The target is a DUF86 domain-containing protein from a Calditrichota bacterium, with this sequence: MSQRNEIYVVDILHAARLVQSFLLNVDRGAFDRDIMRQSAVIHQLMVIGEAAKHISQQFKDDHPEVPWKDMAGMRDILIHAYRRINLDEVWSAAKVHVPDLIRQIEPLMPSNQ

The starting design was a 92-residue minibinder: MSLLDELVELLEEIFDSDDEEVLEKLKKKLKKLAEKFSKKQGNEKIIAMIDSDGTIEDFHEEVEFENEEDQIIYAWIVILFHYLRWRLNRLR

Structure prediction before any mutation:
Amino acid sequence: MSQRNEIYVVDILHAARLVQSFLLNVDRGAFDRDIMRQSAVIHQLMVIGEAAKHISQQFKDDHPEVPWKDMAGMRDILIHAYRRINLDEVWSAAKVHVPDLIRQIEPLMPSNQ
Amino acid sequence: MSLLDELVELLEEIFDSDDEEVLEKLKKKLKKLAEKFSKKQGNEKIIAMIDSDGTIEDFHEEVEFENEEDQIIYAWIVILFHYLRWRLNRLR
């Protein structure tokens, strides 16, 4: 794994774990009422999507089990939501897609973490 | 053009570029927009908190706004400063 891909893999996993930590013991109603938690989650989803964009196509082809398209889509969802945050899409990305991407990308982490 | 309109346009420009010089210019635009927002709010702490290194540890406890649009504008200013810092660090 190239040093550049390795950096972005670390970025993705770290951001994804932060999303999970921000939502620990937080139900949908509490999330809807907390604009700052929504903002923290959105920030990390943007990092995930941007980092995934910078990973080489060869690396993505070597790891087809990882949901690269879902990660790239996280950034695009947020562009359309800026005037009024689409909480269904943010919640779905954070609660459904983030746990899956963590499981798939953790094996790719550099050995010295 | 409203502050929210300016923010949305700025975010779109940020997403459209991988050029460090362009992103540095957009960061300066974001700072000017943050200054304009801070002046509208009468709260100079907004700029000081953002500039200190882009970390806002007590975000919920220090700033309160009268309406949802202003909360959204503030939140996005903070998000974009952190995001641009991350982007620029990766381009160097």

The site was a largely helical surface of the target, with nonpolar side chains such as Met46, Ile79 and Tyr82 among charged ones, including Asp11, Glu50, Arg75 and Arg83. The binder met it mainly through helices 1 and 5. All structures and outcomes here were computed from predicted interfaces, and none was measured.

## Variant 1: H60F

Replacing His60 in the binder's helix 4 with phenylalanine was expected to enhance affinity. The histidine had no steady contact with the target, whereas Phe60 lay against the target's Phe22, Met36, Arg37 and Ala40. A nonpolar ring probably suited this mostly greasy patch better than a polar one. H60F was carried forward.

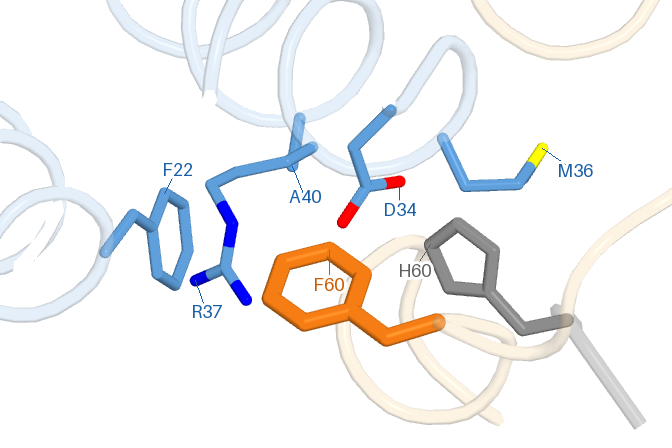
H60F near the target's Phe22, Met36, Arg37 and Ala40, with the old side chain in gray, the new one in orange and target residues in blue. Only one of the repeated predictions is pictured each time, with dashes for its possible hydrogen bonds; the description keeps to bonds found in a majority of the models.

## Variant 2: D5E

With D5E in helix 1, the modelled interaction got weaker. Asp5 had formed a salt bridge with the target's Arg83, but the longer glutamate found no lasting partner. The binder's Asp18 also lost its bridge to the target's Lys53. Keeping the charge was not enough to keep the pairing.

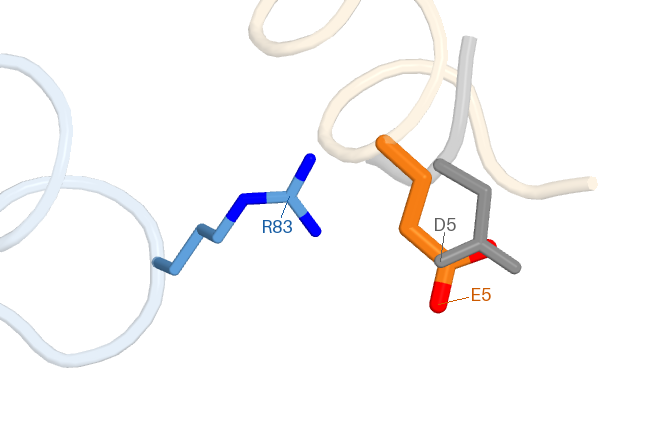
D5E beside the target's Arg83.

## Variant 3: E57F

E57F, in helix 4, ranked lower than the best design so far. Both the glutamate and the phenylalanine rested on the target's Phe22, so the ring gained no new partner. The contacts do not explain the decline.

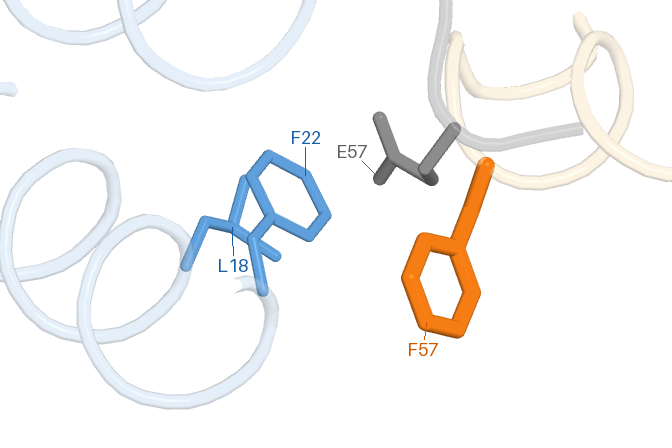
E57F with the target's Leu18 and Phe22.

## Variant 4: I72F

The helix 5 replacement I72F scored about level with the best design so far. Ile72 had only grazed the target's Tyr82, Arg83 and Arg84, while Phe72 settled against Tyr82 and Ile85. The closer packing brought no predicted benefit, and isoleucine stayed.

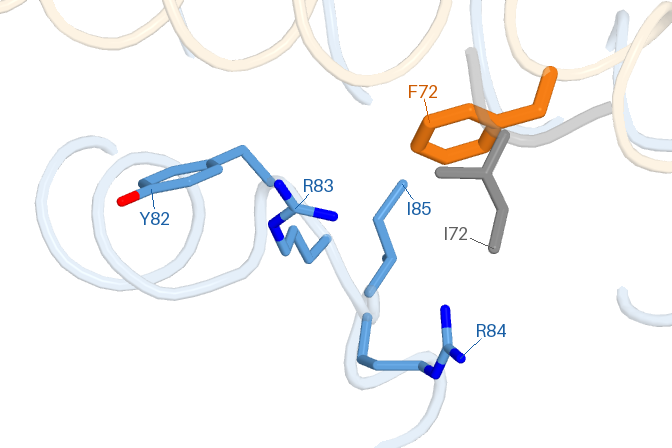
I72F among the target's Tyr82, Arg83, Arg84 and Ile85.

## Variant 5: V63W

The calculation disfavored V63W, in a binder loop. Val63 had leaned on the target's Met36, and tryptophan made no consistent contact in its place. The large ring may not have fitted where the compact valine did.

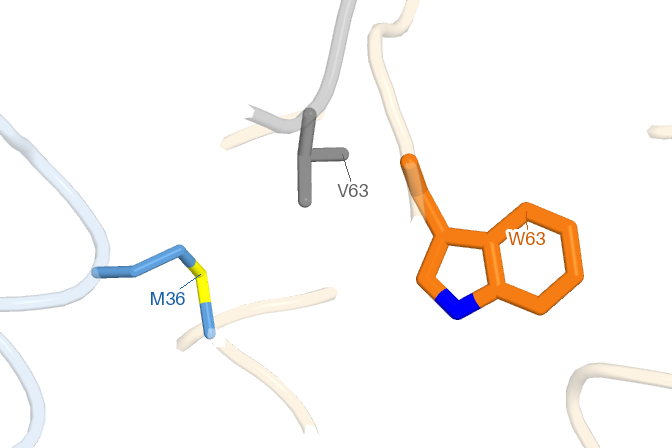
V63W near the target's Met36.

## Variant 6: W76R

W76R, in helix 5, was expected to enhance affinity greatly. In the best design so far, Trp76 had lain against the target's Leu78. Arg76 instead hydrogen-bonded to the backbone of the target's Ala81 and packed against Tyr82, with which it also shared a hydrogen bond involving backbone. Arginine's long, flexible side chain ends in hydrogen-bond donors, which plausibly suited the exposed backbone here.

The effects spread to helix 1. The binder's Glu12 gained packing on the target's Ile79 and took over from Asp5 in pairing with Arg83, and the binder's Phe15 gained a backbone hydrogen bond with the target's Lys53. Helix 5 gave up some packing on the target's Ile35 and Met46. The gain may reflect this whole adjustment, and W76R joined H60F in the best design so far.

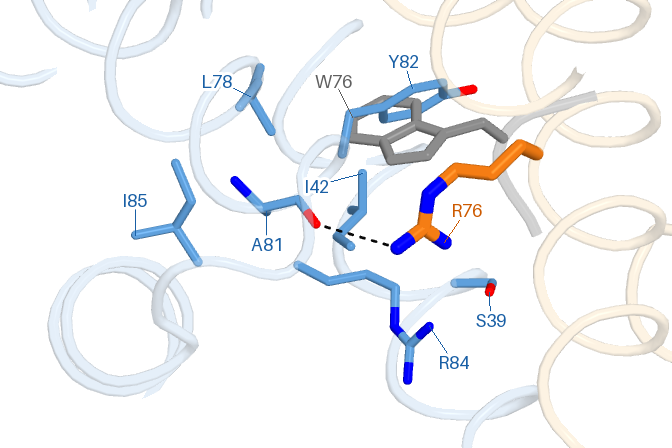
W76R with the target's Leu78, Ala81, Tyr82 and neighboring residues.

## Variant 7: L11Y

L11Y, in helix 1, scored below the best design so far. Leu11 had touched the target's Tyr82. Tyrosine kept that contact, reached Met46 and Leu78, and hydrogen-bonded to the Leu78 backbone. However, the binder's Glu12 and Asp16 lost their salt bridges to the target's Arg83 and Arg75, although Asp5 regained Arg83. The larger ring may have gained its contacts by displacing its neighbors.

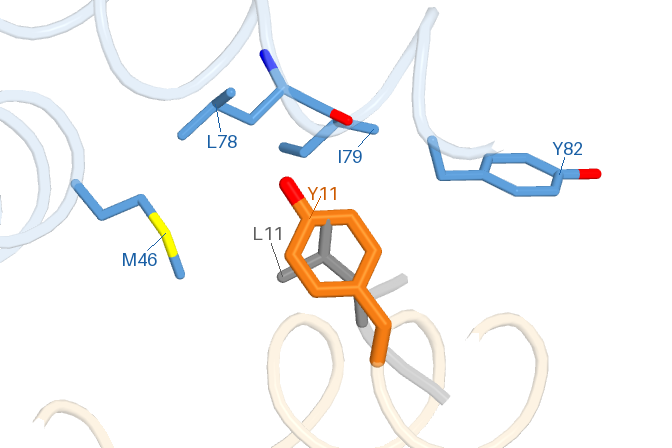
L11Y among the target's Met46, Leu78, Ile79 and Tyr82.

## Variant 8: E12N

The modelled interaction weakened with E12N, also in helix 1. Glu12 had lain across the target's Ile79 and paired with Arg83, whereas the shorter, neutral asparagine only brushed Ile79. The binder's Asp16 lost its bridge to the target's Arg75 as well. Lost reach, lost charge or both could account for the result.

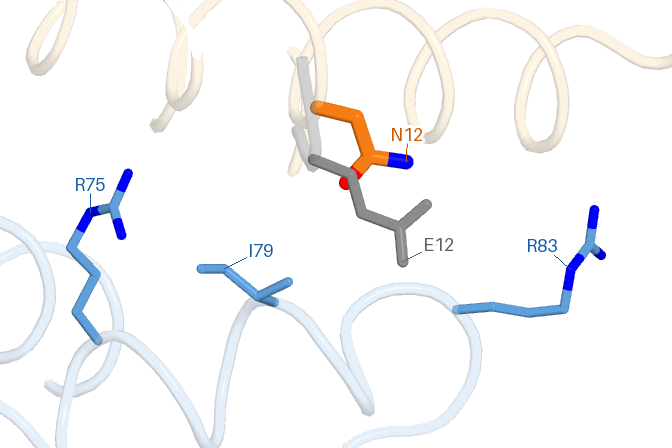
E12N with the target's Arg75, Ile79 and Arg83.

## Variant 9: D16K

Reversing a charge in helix 1 with D16K was expected to reduce affinity. Asp16 had made a salt bridge with the target's Arg75, while lysine held no stable contact, as might be expected of a positive group facing another. The binder's Glu12 also came away from the target's Ile79 and Arg83.

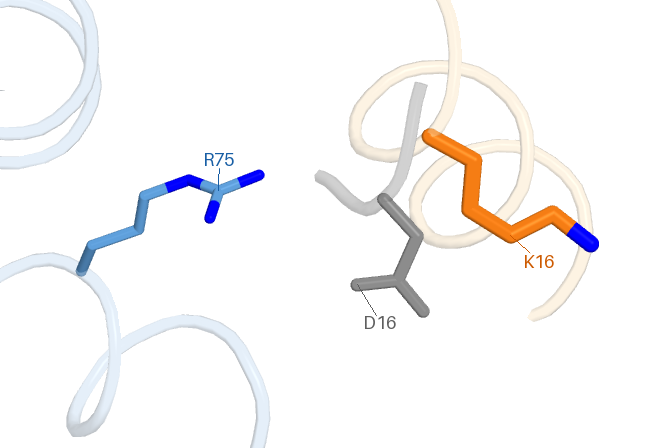
D16K beside the target's Arg75.

## Variant 10: E69L

E69L, in helix 5, left the predicted affinity essentially unchanged. Glu69 had no regular partner on the target, and leucine barely reached the target's Arg84. The position seemed too peripheral for a nonpolar side chain to add much, and the replacement was not kept.

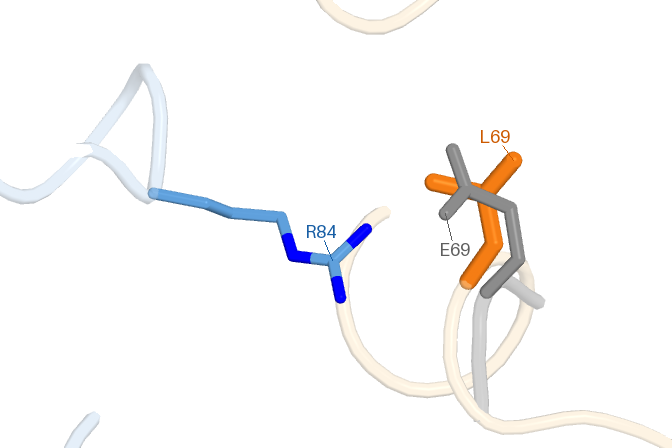
E69L near the target's Arg84.

## Variant 11: E69D

At the same position, E69D ranked about the same as the best design so far. Unlike glutamate, aspartate formed a salt bridge with the target's Arg84, while the binder's Glu12 lost its bridge to Arg83. Leucine had cost that same bridge and fared similarly, suggesting that the new pairing was worth little. Glu69 remained.

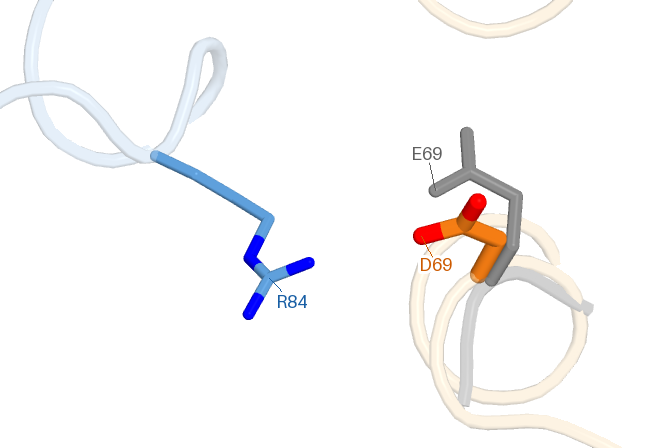
E69D beside the target's Arg84.

## Variant 12: D16N

The calculation disfavored D16N. Asparagine is close to aspartate in size but uncharged, and it did not hold the target's Arg75. The binder's Glu12 and Phe15 lost contacts too. Together with D16K, this suggested that position 16 needed a negative charge, since merely avoiding a positive one was insufficient.

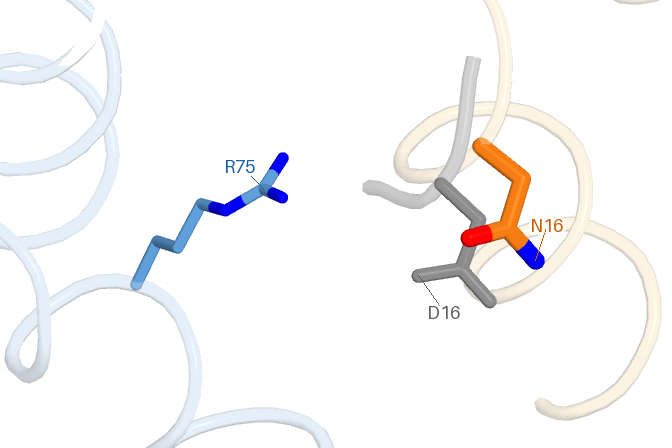
D16N next to the target's Arg75.

## Variant 13: I72V

Trimming Ile72 with I72V made little difference to the modelled interaction. The isoleucine by now packed against the target's Ile35 and Arg84, and valine did likewise. With phenylalanine also neutral in an earlier design, the position appeared tolerant of different nonpolar sizes. Ile72 was retained.

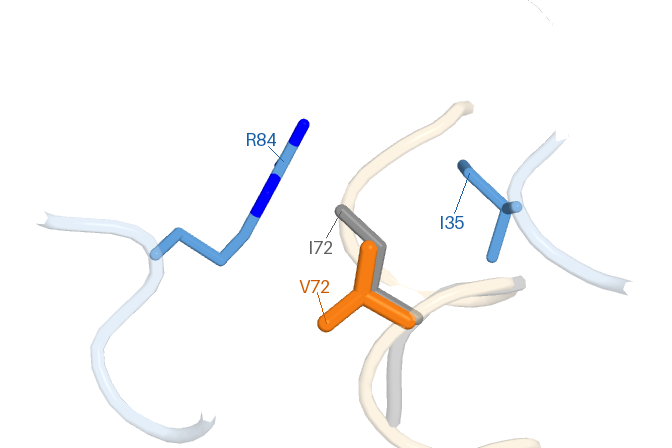
I72V with the target's Ile35 and Arg84.

## Variant 14: F15L

F15L, in helix 1, scored far below the best design so far. Phe15 had spanned the target's Met46, Arg75, Leu78 and Ile79. Leucine kept only Arg75 and Ile79, and the backbone hydrogen bond moved from Lys53 to Arg75. The binder's Glu12 and Asp16 both lost their salt bridges. The broad ring probably filled this nonpolar patch and steadied the surrounding helix in a way leucine could not.

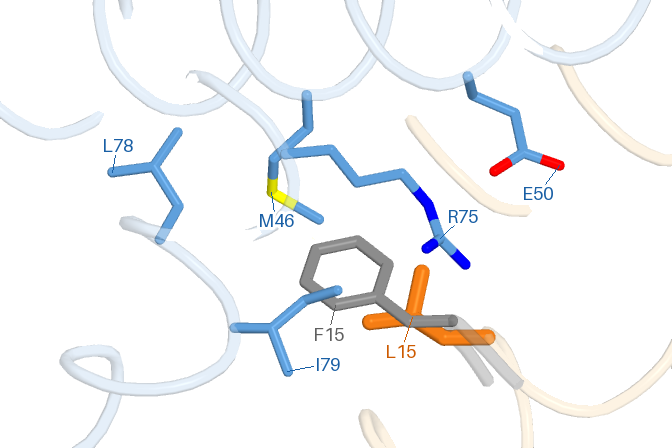
F15L with the target's Met46, Arg75, Leu78 and Ile79.

## Variant 15: L80W

With L80W in helix 5, the modelled interaction got much weaker. Leu80 had made only glancing contact with the target's Met46 and Tyr82, and tryptophan pressed against both. Meanwhile the binder's Glu12 lost the target's Ile79 and Arg83, and Phe15 traded its backbone bond with the target's Lys53 for one with Arg75. Crowding in the middle of the interface is a possible cause, though the contacts alone do not account for so large a drop.

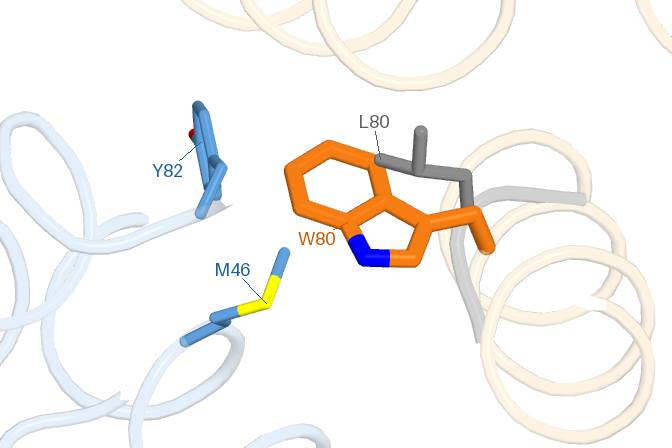
L80W against the target's Met46 and Tyr82.

## Variant 16: R87H

R87H, in helix 5, was expected to reduce affinity sharply. Arg87 had both packed against the target's Glu50 and formed a salt bridge with it. Histidine kept the packing but offered only a hydrogen bond, and the binder's Glu12 and Phe15 lost contacts elsewhere. Being shorter and usually neutral, histidine was probably a poor substitute opposite this carboxylate.

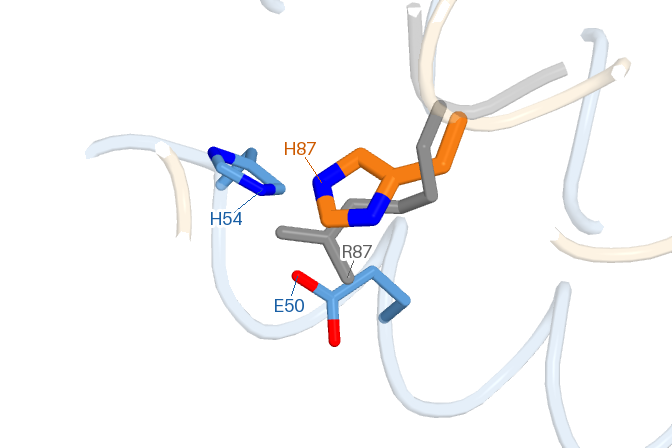
R87H with the target's Glu50 and His54.

## Variant 17: E12D

E12D ranked lower than the best design so far. Aspartate preserved the charge but kept neither the packing on the target's Ile79 nor the bridge to Arg83. As with E12N, the binder's Asp16 lost the target's Arg75, and Phe15 lost Leu78. Both shorter residues fell behind, which points to glutamate's length as important.

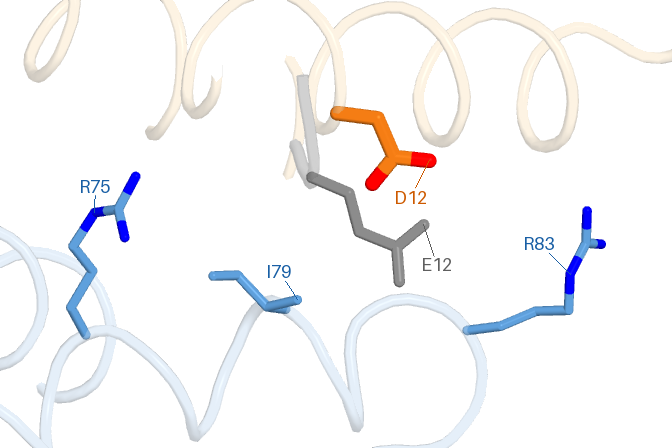
E12D with the target's Arg75, Ile79 and Arg83.

## The resulting design

The best design overall carried H60F and W76R. It ranked far above the start, and its interface was predicted with confidence.

Its sequence was: MSLLDELVELLEEIFDSDDEEVLEKLKKKLKKLAEKFSKKQGNEKIIAMIDSDGTIEDFFEEVEFENEEDQIIYARIVILFHYLRWRLNRLR

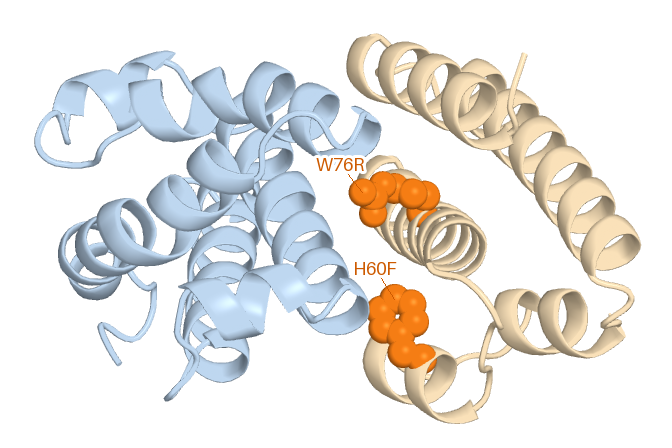
The whole final complex, with the target in pale blue, the binder in pale orange and the side chains that differ from the start as orange spheres.

## What this target wants

The predictions favor phenylalanine at binder position 15, covering the target's Met46, Leu78 and Ile79, and another at 60, against Met36. They favor arginine at 76, reaching the backbone around the target's Ala81 and Tyr82, and at 87, pairing with Glu50. On helix 1 they favor acidic residues of suitable length: glutamate at 12 for the target's Ile79 and Arg83, and aspartate at 16 for Arg75.

The binder's Ile79, His82, Tyr83, Trp86 and Arg90 also carried the modelled interface, along the target's Ser39 to Ala51 stretch and around Tyr8 and Asp11, but they were never varied. Positions 69 and 72 tolerated the replacements tried.

The calculations argue against shrinking Phe15 or Glu12, removing the charge at 16 or 87, lengthening Asp5, and putting large aromatic rings at 11, 57, 63 or 80. Extra contact at one position was no guarantee of higher predicted affinity, particularly when neighboring residues lost theirs.